Student: The target is a STAS domain-containing protein from Pseudomonadota, possibly just one domain of it: MSQMTVEDANTWHLSGELTFATVSALFAELHQRAQQTWPQTIDLRDVTHTDSAGLALLIELRRQTQNSPLVFRNLPTQMMTLANVHSVQALLI

The starting binder is a nanobody: EVQLQESGGGLVQAGGSLRLSCAASGSNLNLLYAGWYRQAPGKQREVVAVIIGRSPPDYVDSVKGRFTISRDNAKNTVYLQMNSLKPEDTAVYYCNVVSRRSGGQQEWGKGTLVTVSS

Here is the predicted structure of the unmutated complex.
């Protein structure tokens, strides 16, 4: 499924799938948009499906923004379950 | 602009191994994402293995334990070691990268054919 994204000045909205199938294109889109500046928050309320690749994407985005860390809001339950299994939940909160 | 050159495909018997390489041309790249995809005849292209940033490599279930993705940042090259190959692994394999040099654009290789005979 295609990833659809809604943005505003301080918050970017991710929706649809955050999975192996979508992370390359989404990663590219995020970095193209971030060439000017990163947002403060990425809202995940409309992410419908995720997997370990989606988790790795968020972890890498947090690593890239260490100086002003991205805030992730509305993390899907499936993603929090994955993060707990891999003992990386602290990297998302 | 980044150009990708793939190699290592070919014909192999089931149970055999192949190593695919994907060399990115141009100046030193800062790879943000590297992945291997495959497309079997009549099917949609699917991801098989990825490296996202500095996270550990990750794989779809059907290849986990048999395939290993790696990269050599000094050579701007991504590898896919494929072991214990099965006929269902037969496909054209594509390399995909996202780098800061390309302005965050996805770059795709032209593909290399892997045929696994039973």
């Amino acid at each position: 499924m295609s990833q659809m994204t809604v943005e505003d000045a301080n918050t970017w909205h991710l929706s649809g799938e955050l999975t192996f199938a979508t992370v390359s294109a989404l990663f590219a889109e995020l970095h193209q948009r971030a060439q000017q500046t990163w947002p403060q928050t990425i809202d995940l309320r409309d992410v419908t499906h995720t997997d370990s690749a989606g988790l790795a994407l968020l972890i890498e985005l947090r690593r890239q923004t260490q100086n002003s860390p991205l805030v992730f809001r509305n993390l899907p339950t499936q993603m929090m379950t994955l993060a707990n299994v891999h003992s990386v939940q602290a990297l998302l909160i | 602009e980044v150009q990708l050159q793939e190699s290592g495909g070919g014909l192999v018997q089931a149970g055999g191994s192949l190593r695919l390489s994907c060399a990115a041309s141009g100046s030193n790249l800062n790879l943000l994402y590297a992945g291997w995809y495959r497309q079997a005849p009549g099917k949609q292209r699917e991801v098989v293995a990825v490296i996202i940033g500095r996270s550990p490599p990750d794989y779809v279930d059907s290849v986990k334990g048999r395939f290993t993705i790696s990269r050599d940042n000094a050579k701007n090259t991504v590898y896919l070691q494929m072991n214990s190959l099965k006929p269902e692994d037969t496909a054209v394999y594509y390399c995909n990268v996202v780098s800061r040099r390309s302005g965050g654009q996805q770059e795709w290789g032209k593909g290399t054919l892997v045929t696994v005979s039973s």

Where do they meet?

Tutor: On a mostly helical target surface that includes V23, S24, F27, A28, A56 and E60, along with F20 in a loop. The nanobody uses all three CDR loops and some framework. Numbering is sequential along each chain, with no antibody scheme. Every structure and binding effect we discuss is computed, not measured.

Student: Call the best binder so far the template. The first step changes its L to F at position 32, Y to L at position 33 and R to E at position 54. In CDR1, L32 touches target F27 and H31, and Y33 touches target V23 and S24. R54, in CDR2, meets target E60 and R63. Does this cost any binding?

Tutor: Yes, predicted binding falls sharply. No reliable pose emerges, so contacts cannot tell us which mutation is responsible.

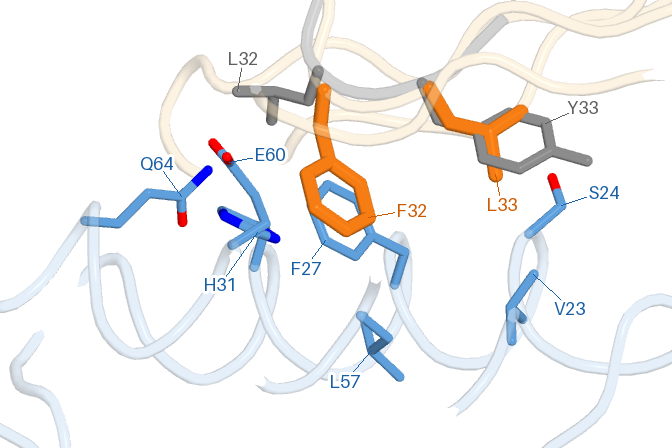
L to F at position 32 and Y to L at position 33, overlaid on the template's pose, with old side chains gray, new ones orange and target residues, including V23, F27 and H31, blue. The close-ups each come from a single predicted structure, whose polar contacts are dashed; the text follows the consensus of the predictions, so the two can differ.

Student: In CDR2, G53 grazes target E60 and S55 grazes target A56. G to H at position 53 with S to F at position 55: keep or toss?

Tutor: Toss; modelled binding is far worse, and the binder's placement is uncertain. Two bulky rings may be more than this loop can accommodate.

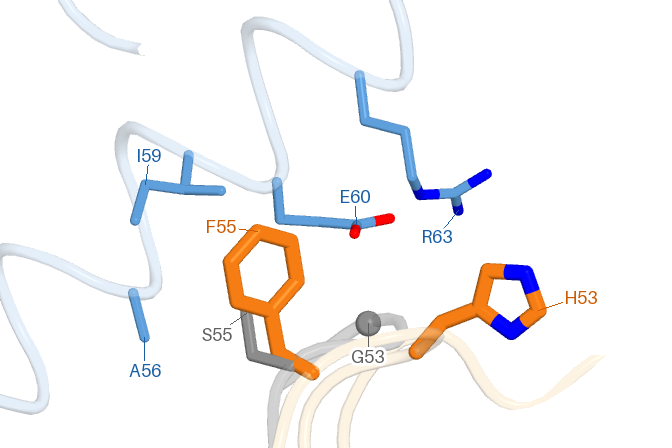
G to H at position 53 and S to F at position 55, overlaid on the template's pose beside target A56, I59, E60 and R63.

Student: Take Y to F at position 33 alone, where the tyrosine rests against target V23 and S24. I claim variant and template bind about equally. True or false?

Tutor: False; the variant is predicted to bind worse. The ring, now without its hydroxyl, keeps both contacts and adds target F27, so the contacts don't explain the loss.

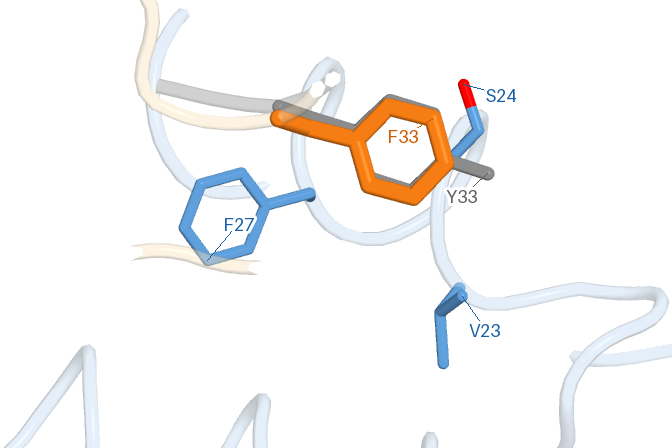
Y to F at position 33, with target V23, S24 and F27.

Student: Binder R54 makes a backbone hydrogen bond to target E60 and lies against target R63, another positive charge. Does R to V at position 54 cost us anything?

Tutor: Yes, computed binding weakens. Valine still touches R63 and removes the charge repulsion, but the hydrogen bond disappears. Perhaps the branched side chain shifts the backbone.

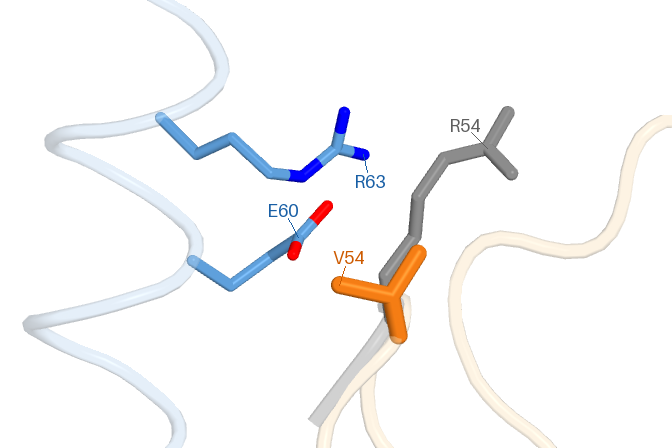
R to V at position 54, with target E60 and R63.

Student: Next come Y to N at position 33, Y to L at position 59 and G to S at position 103. Y33 contacts target V23 and S24, Y59 in CDR2 brushes target F20, and G103 in CDR3 makes a backbone hydrogen bond to target Q35. Keep or toss?

Tutor: Toss; expected binding drops steeply, with no dependable pose. Losing the aromatic ring at position 33 could matter, but this step doesn't isolate it.

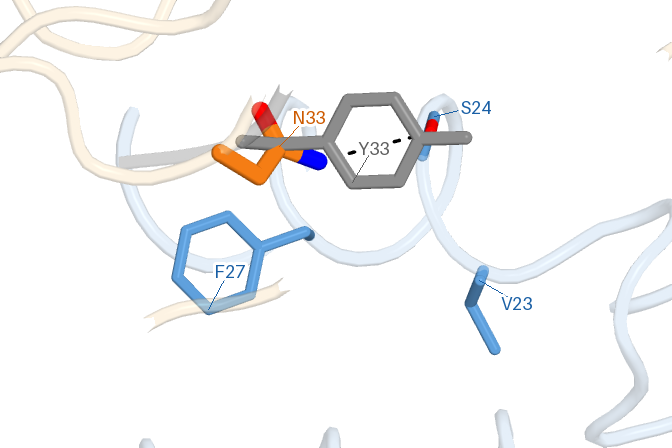
Y to N at position 33, with target V23, S24 and F27.

Student: Q105 in CDR3 only skims target Q32 and A28. Claim: Q to R at position 105 leaves binding about equal. True or false?

Tutor: True, in the prediction. Arginine skims the same residues, probably too peripherally for its charge to count. The template stays unchanged.

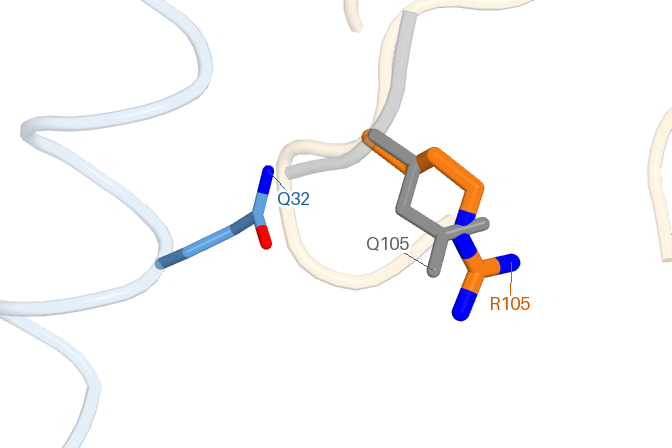
Q to R at position 105, with target Q32.

Student: Binder S55 lightly touches target A56, and V98 in CDR3 sits against target A28. Do S to V at position 55 and V to I at position 98 cost any binding?

Tutor: No, predicted binding improves, and this becomes the template. V55 nestles against target A56, I59 and E60, while I98 reaches target S24, F27 and A28. Binder Y33 also gains target F27, and binder I52 gains target V23. Modestly larger nonpolar side chains seem to fit these helices more closely, though we can't divide the credit.

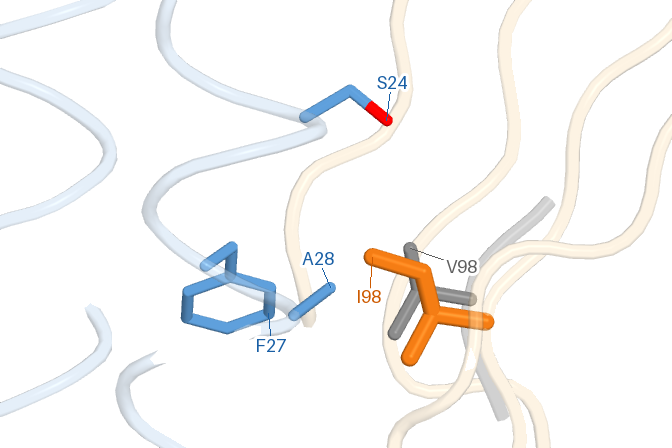
V to I at position 98, with target S24, F27 and A28.

Student: D58 in CDR2 touches target F20 and hydrogen-bonds to target S52, while binder G103 now just grazes target Q32 and Q35. D to Y at position 58 with G to N at position 103: keep or toss?

Tutor: Toss; computed binding is much worse, and no trustworthy pose remains. Tyrosine may not fit where the small carboxylate meets S52, or CDR3 may need its glycine.

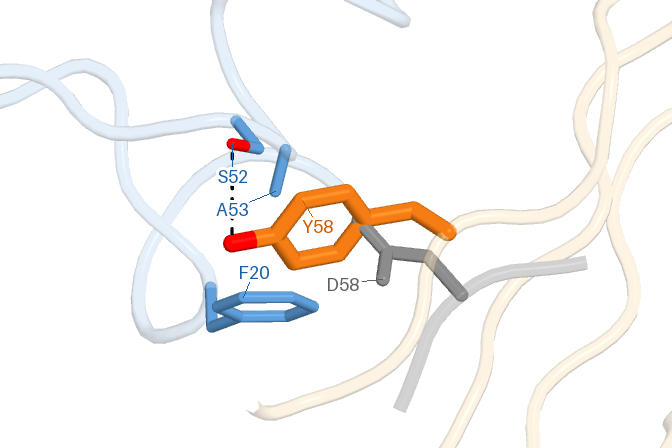
D to Y at position 58, with target F20, S52 and A53.

Student: I52 in CDR2 contacts target V23, F27, A53, A56 and E60, and its neighbour G53 brushes E60. With I to M at position 52 and G to R at position 53, binding stays about equal. True or false?

Tutor: False; the variant is expected to bind far worse and cannot be placed reliably. Flexible methionine might fill isoleucine's niche poorly, and arginine might distort the loop.

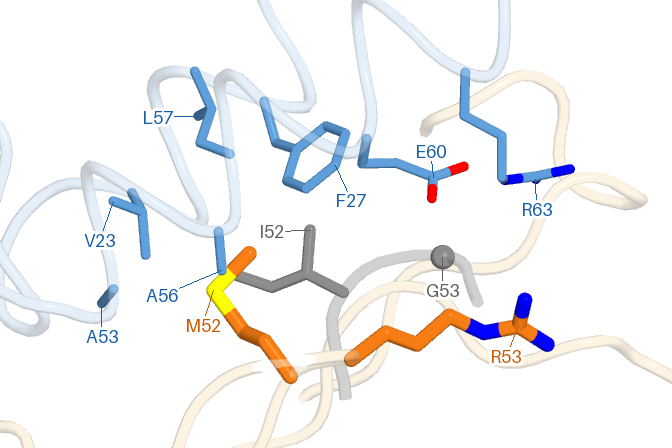
I to M at position 52 and G to R at position 53, with target residues including F27, A56 and E60.

Student: Now Y to F at position 33, D to E at position 58 and Q to E at position 106. Y33 touches target S24 and F27, and D58 meets target F20 and S52. Q106, in CDR3, hydrogen-bonds to target S24 and lies against S24, A25 and A28. Any cost in binding?

Tutor: No, modelled binding gains, and all three enter the template. F33 and E106 keep their predecessors' contacts, while the longer E58 keeps its own and adds packing against target S52. Binder Y37 replaces binder N96 in hydrogen-bonding to target S24, and binder I52 gains target L57. The glutamates may suit the two serine hydroxyls. Since F33 alone fares worse in the starting design, we can't assume it helps here.

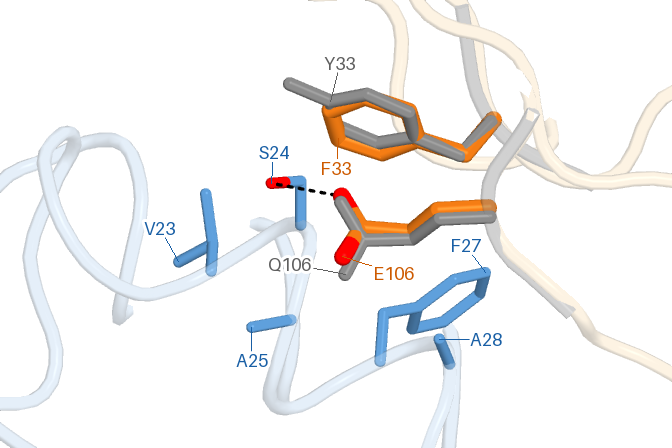
Q to E at position 106 and Y to F at position 33, with target V23, S24, A25, F27 and A28.

Student: Binder G53 still hardly reaches target E60. G to S at position 53 alone: keep or toss?

Tutor: Toss; predicted binding plunges, with no convincing pose. Serine is small, so the loop may need a backbone conformation that only glycine adopts easily.

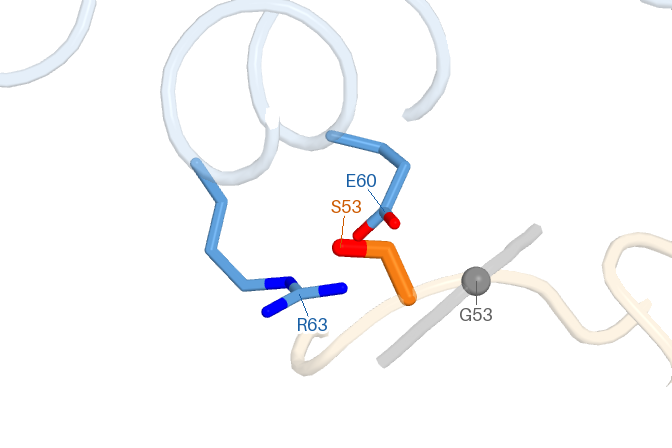
G to S at position 53, overlaid on the template's pose near target E60 and R63.

Student: At that same glycine beside target E60, I claim G to N at position 53 matches the template. True or false?

Tutor: False; computed binding is far weaker, and the pose is again unresolved. Asparagine can often replace glycine in turns, so space may be limiting too.

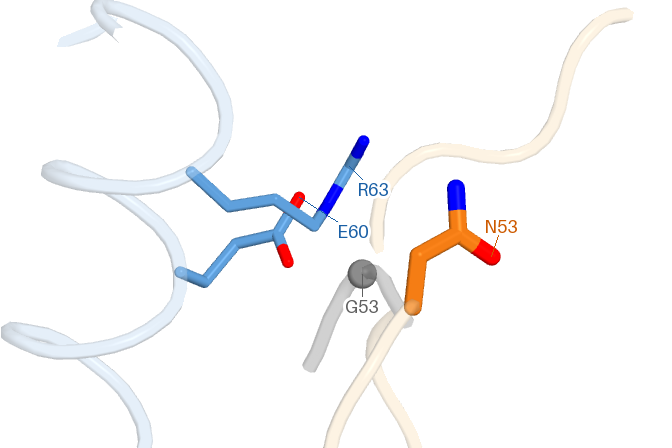
G to N at position 53, overlaid on the template's pose near target E60 and R63.

Student: Binder E58 touches target F20 and hydrogen-bonds to target S52, and binder I98 rests on target S24, F27 and A28. Do E to K at position 58 and I to F at position 98 cost us anything?

Tutor: Yes, a great deal of predicted binding, and no reliable pose is left. Lysine reverses the charge and cannot accept a hydrogen bond at its tip, while phenylalanine may crowd the helix. Either could be responsible.

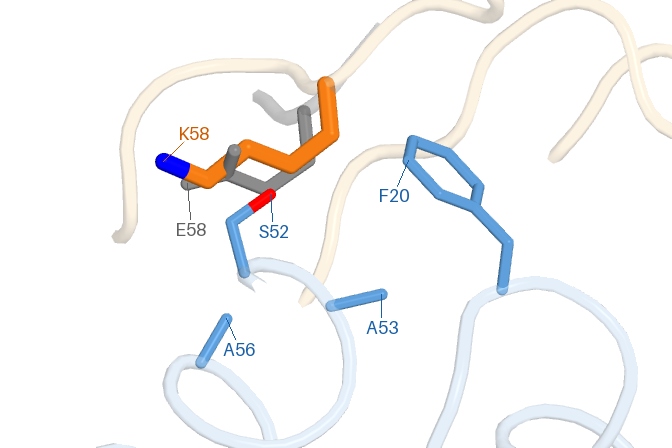
E to K at position 58, with target F20, S52, A53 and A56.

Student: G104 in CDR3 makes a backbone hydrogen bond to target Q32. G to Y at position 104: keep or toss?

Tutor: Keep; expected binding improves, giving a new template. Y104 retains that bond and lies across target H31, Q32 and Q35, and binder F33 gains target V23. On the binder, L32 loses target H31, E106 loses target A25, and G103 gives up a backbone hydrogen bond to target Q35. The ring's broad contact with these polar side chains apparently outweighs the losses.

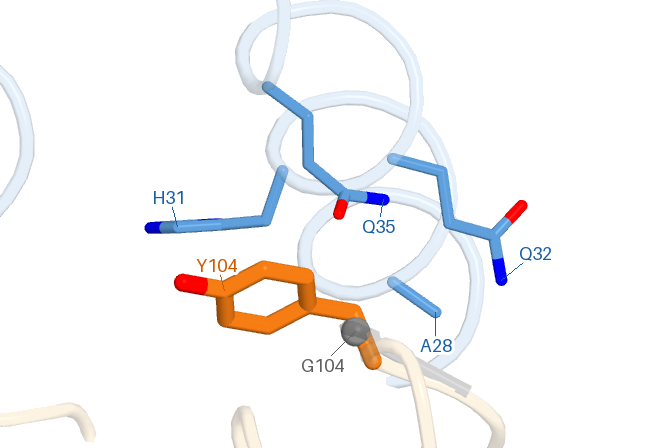
G to Y at position 104, with target A28, H31, Q32 and Q35.

Student: Binder I52 now contacts target V23, F27, A56, L57 and E60. Claim: I to L at position 52 binds about as well as the template. True or false?

Tutor: False; modelled binding is far worse. Leucine keeps only A56 and L57. Binder F33 loses target F27, and binder R54 loses its bond to target E60, while contacts appear with target A21, S52 and H86. This suggests that moving one methyl branch reseats the whole binder.

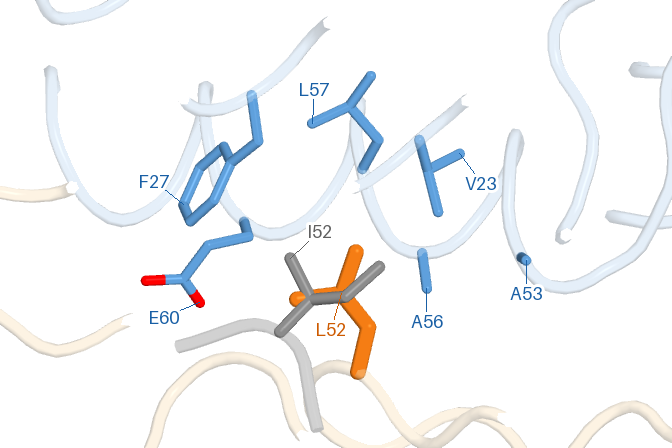
I to L at position 52, with target residues including V23, F27, A56 and L57.

Student: Binder L32 leans on target F27, and binder G103 skims target Q32 and Q35. Is binding lost with L to V at position 32 and G to P at position 103?

Tutor: Yes, the predicted loss is large. V32 still meets F27 and P103 grazes Q35, but binder Y104 loses its packing against Q32 and Q35. Rigid proline may pull the neighbouring ring away, although valine could contribute.

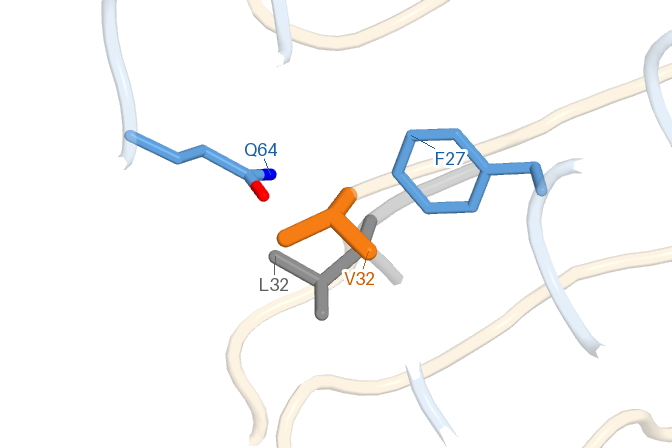
L to V at position 32, with target F27 and Q64.

Student: On this template, G53 still brushes target E60. G to N at position 53 here: keep or toss?

Tutor: Toss; computed binding is much worse. N53 grazes target A56. Binder I52 loses target V23, F27 and L57 while gaining A53, and binder V47 and V55 pick up target A21 and S52, respectively. The glycine probably helps the loop hold I52 in place.

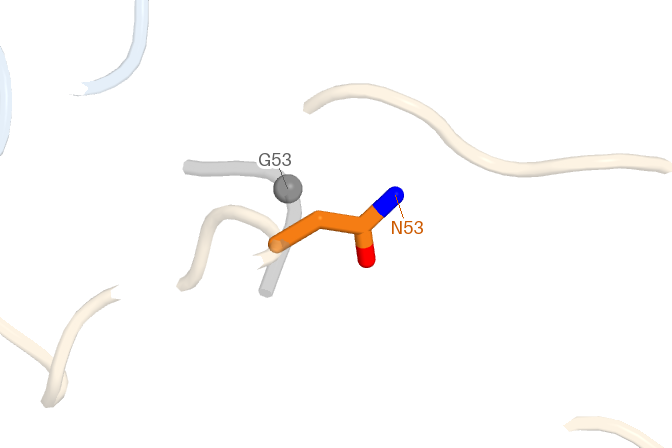
G to N at position 53, with the old binder overlaid on the new pose.

Student: Which design is best overall?

Tutor: The template carrying F33, V55, E58, I98, Y104 and E106. It has a confidently modelled interface and is predicted to bind far better than the start: EVQLQESGGGLVQAGGSLRLSCAASGSNLNLLFAGWYRQAPGKQREVVAVIIGRVPPEYVDSVKGRFTISRDNAKNTVYLQMNSLKPEDTAVYYCNVISRRSGYQEEWGKGTLVTVSS

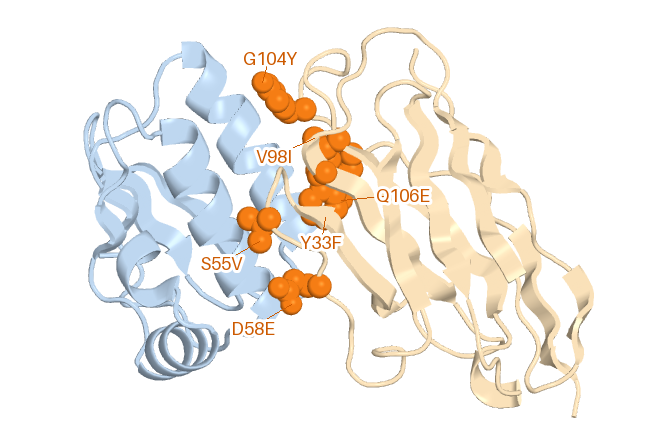
The final complex, with the target pale blue, the binder pale orange and side chains that differ from the start as orange spheres.

Student: So what does this target want from a binder?

Tutor: The predictions favor closely fitted nonpolar side chains around target V23, F27 and A56. On the binder, that means isoleucine specifically at position 52, with V55 and I98, which are supported as a pair. L32 and an aromatic ring at position 33 flank them, while framework V47, V50 and V60 cover target F20.

Around that core, they favor hydrogen-bond acceptors at binder positions 58 and 106, facing target S52 and S24, though the evidence for glutamates comes from a combined step. They also favor keeping binder R54 despite the nearby positive charge, and placing tyrosine at position 104, the one gain traceable to a single mutation.

They argue against replacing binder G53, however little it touches, or exchanging I52 even for leucine. Tyrosine or lysine at position 58, phenylalanine at position 98 and replacements for G103 also look risky, but each appears only alongside other mutations.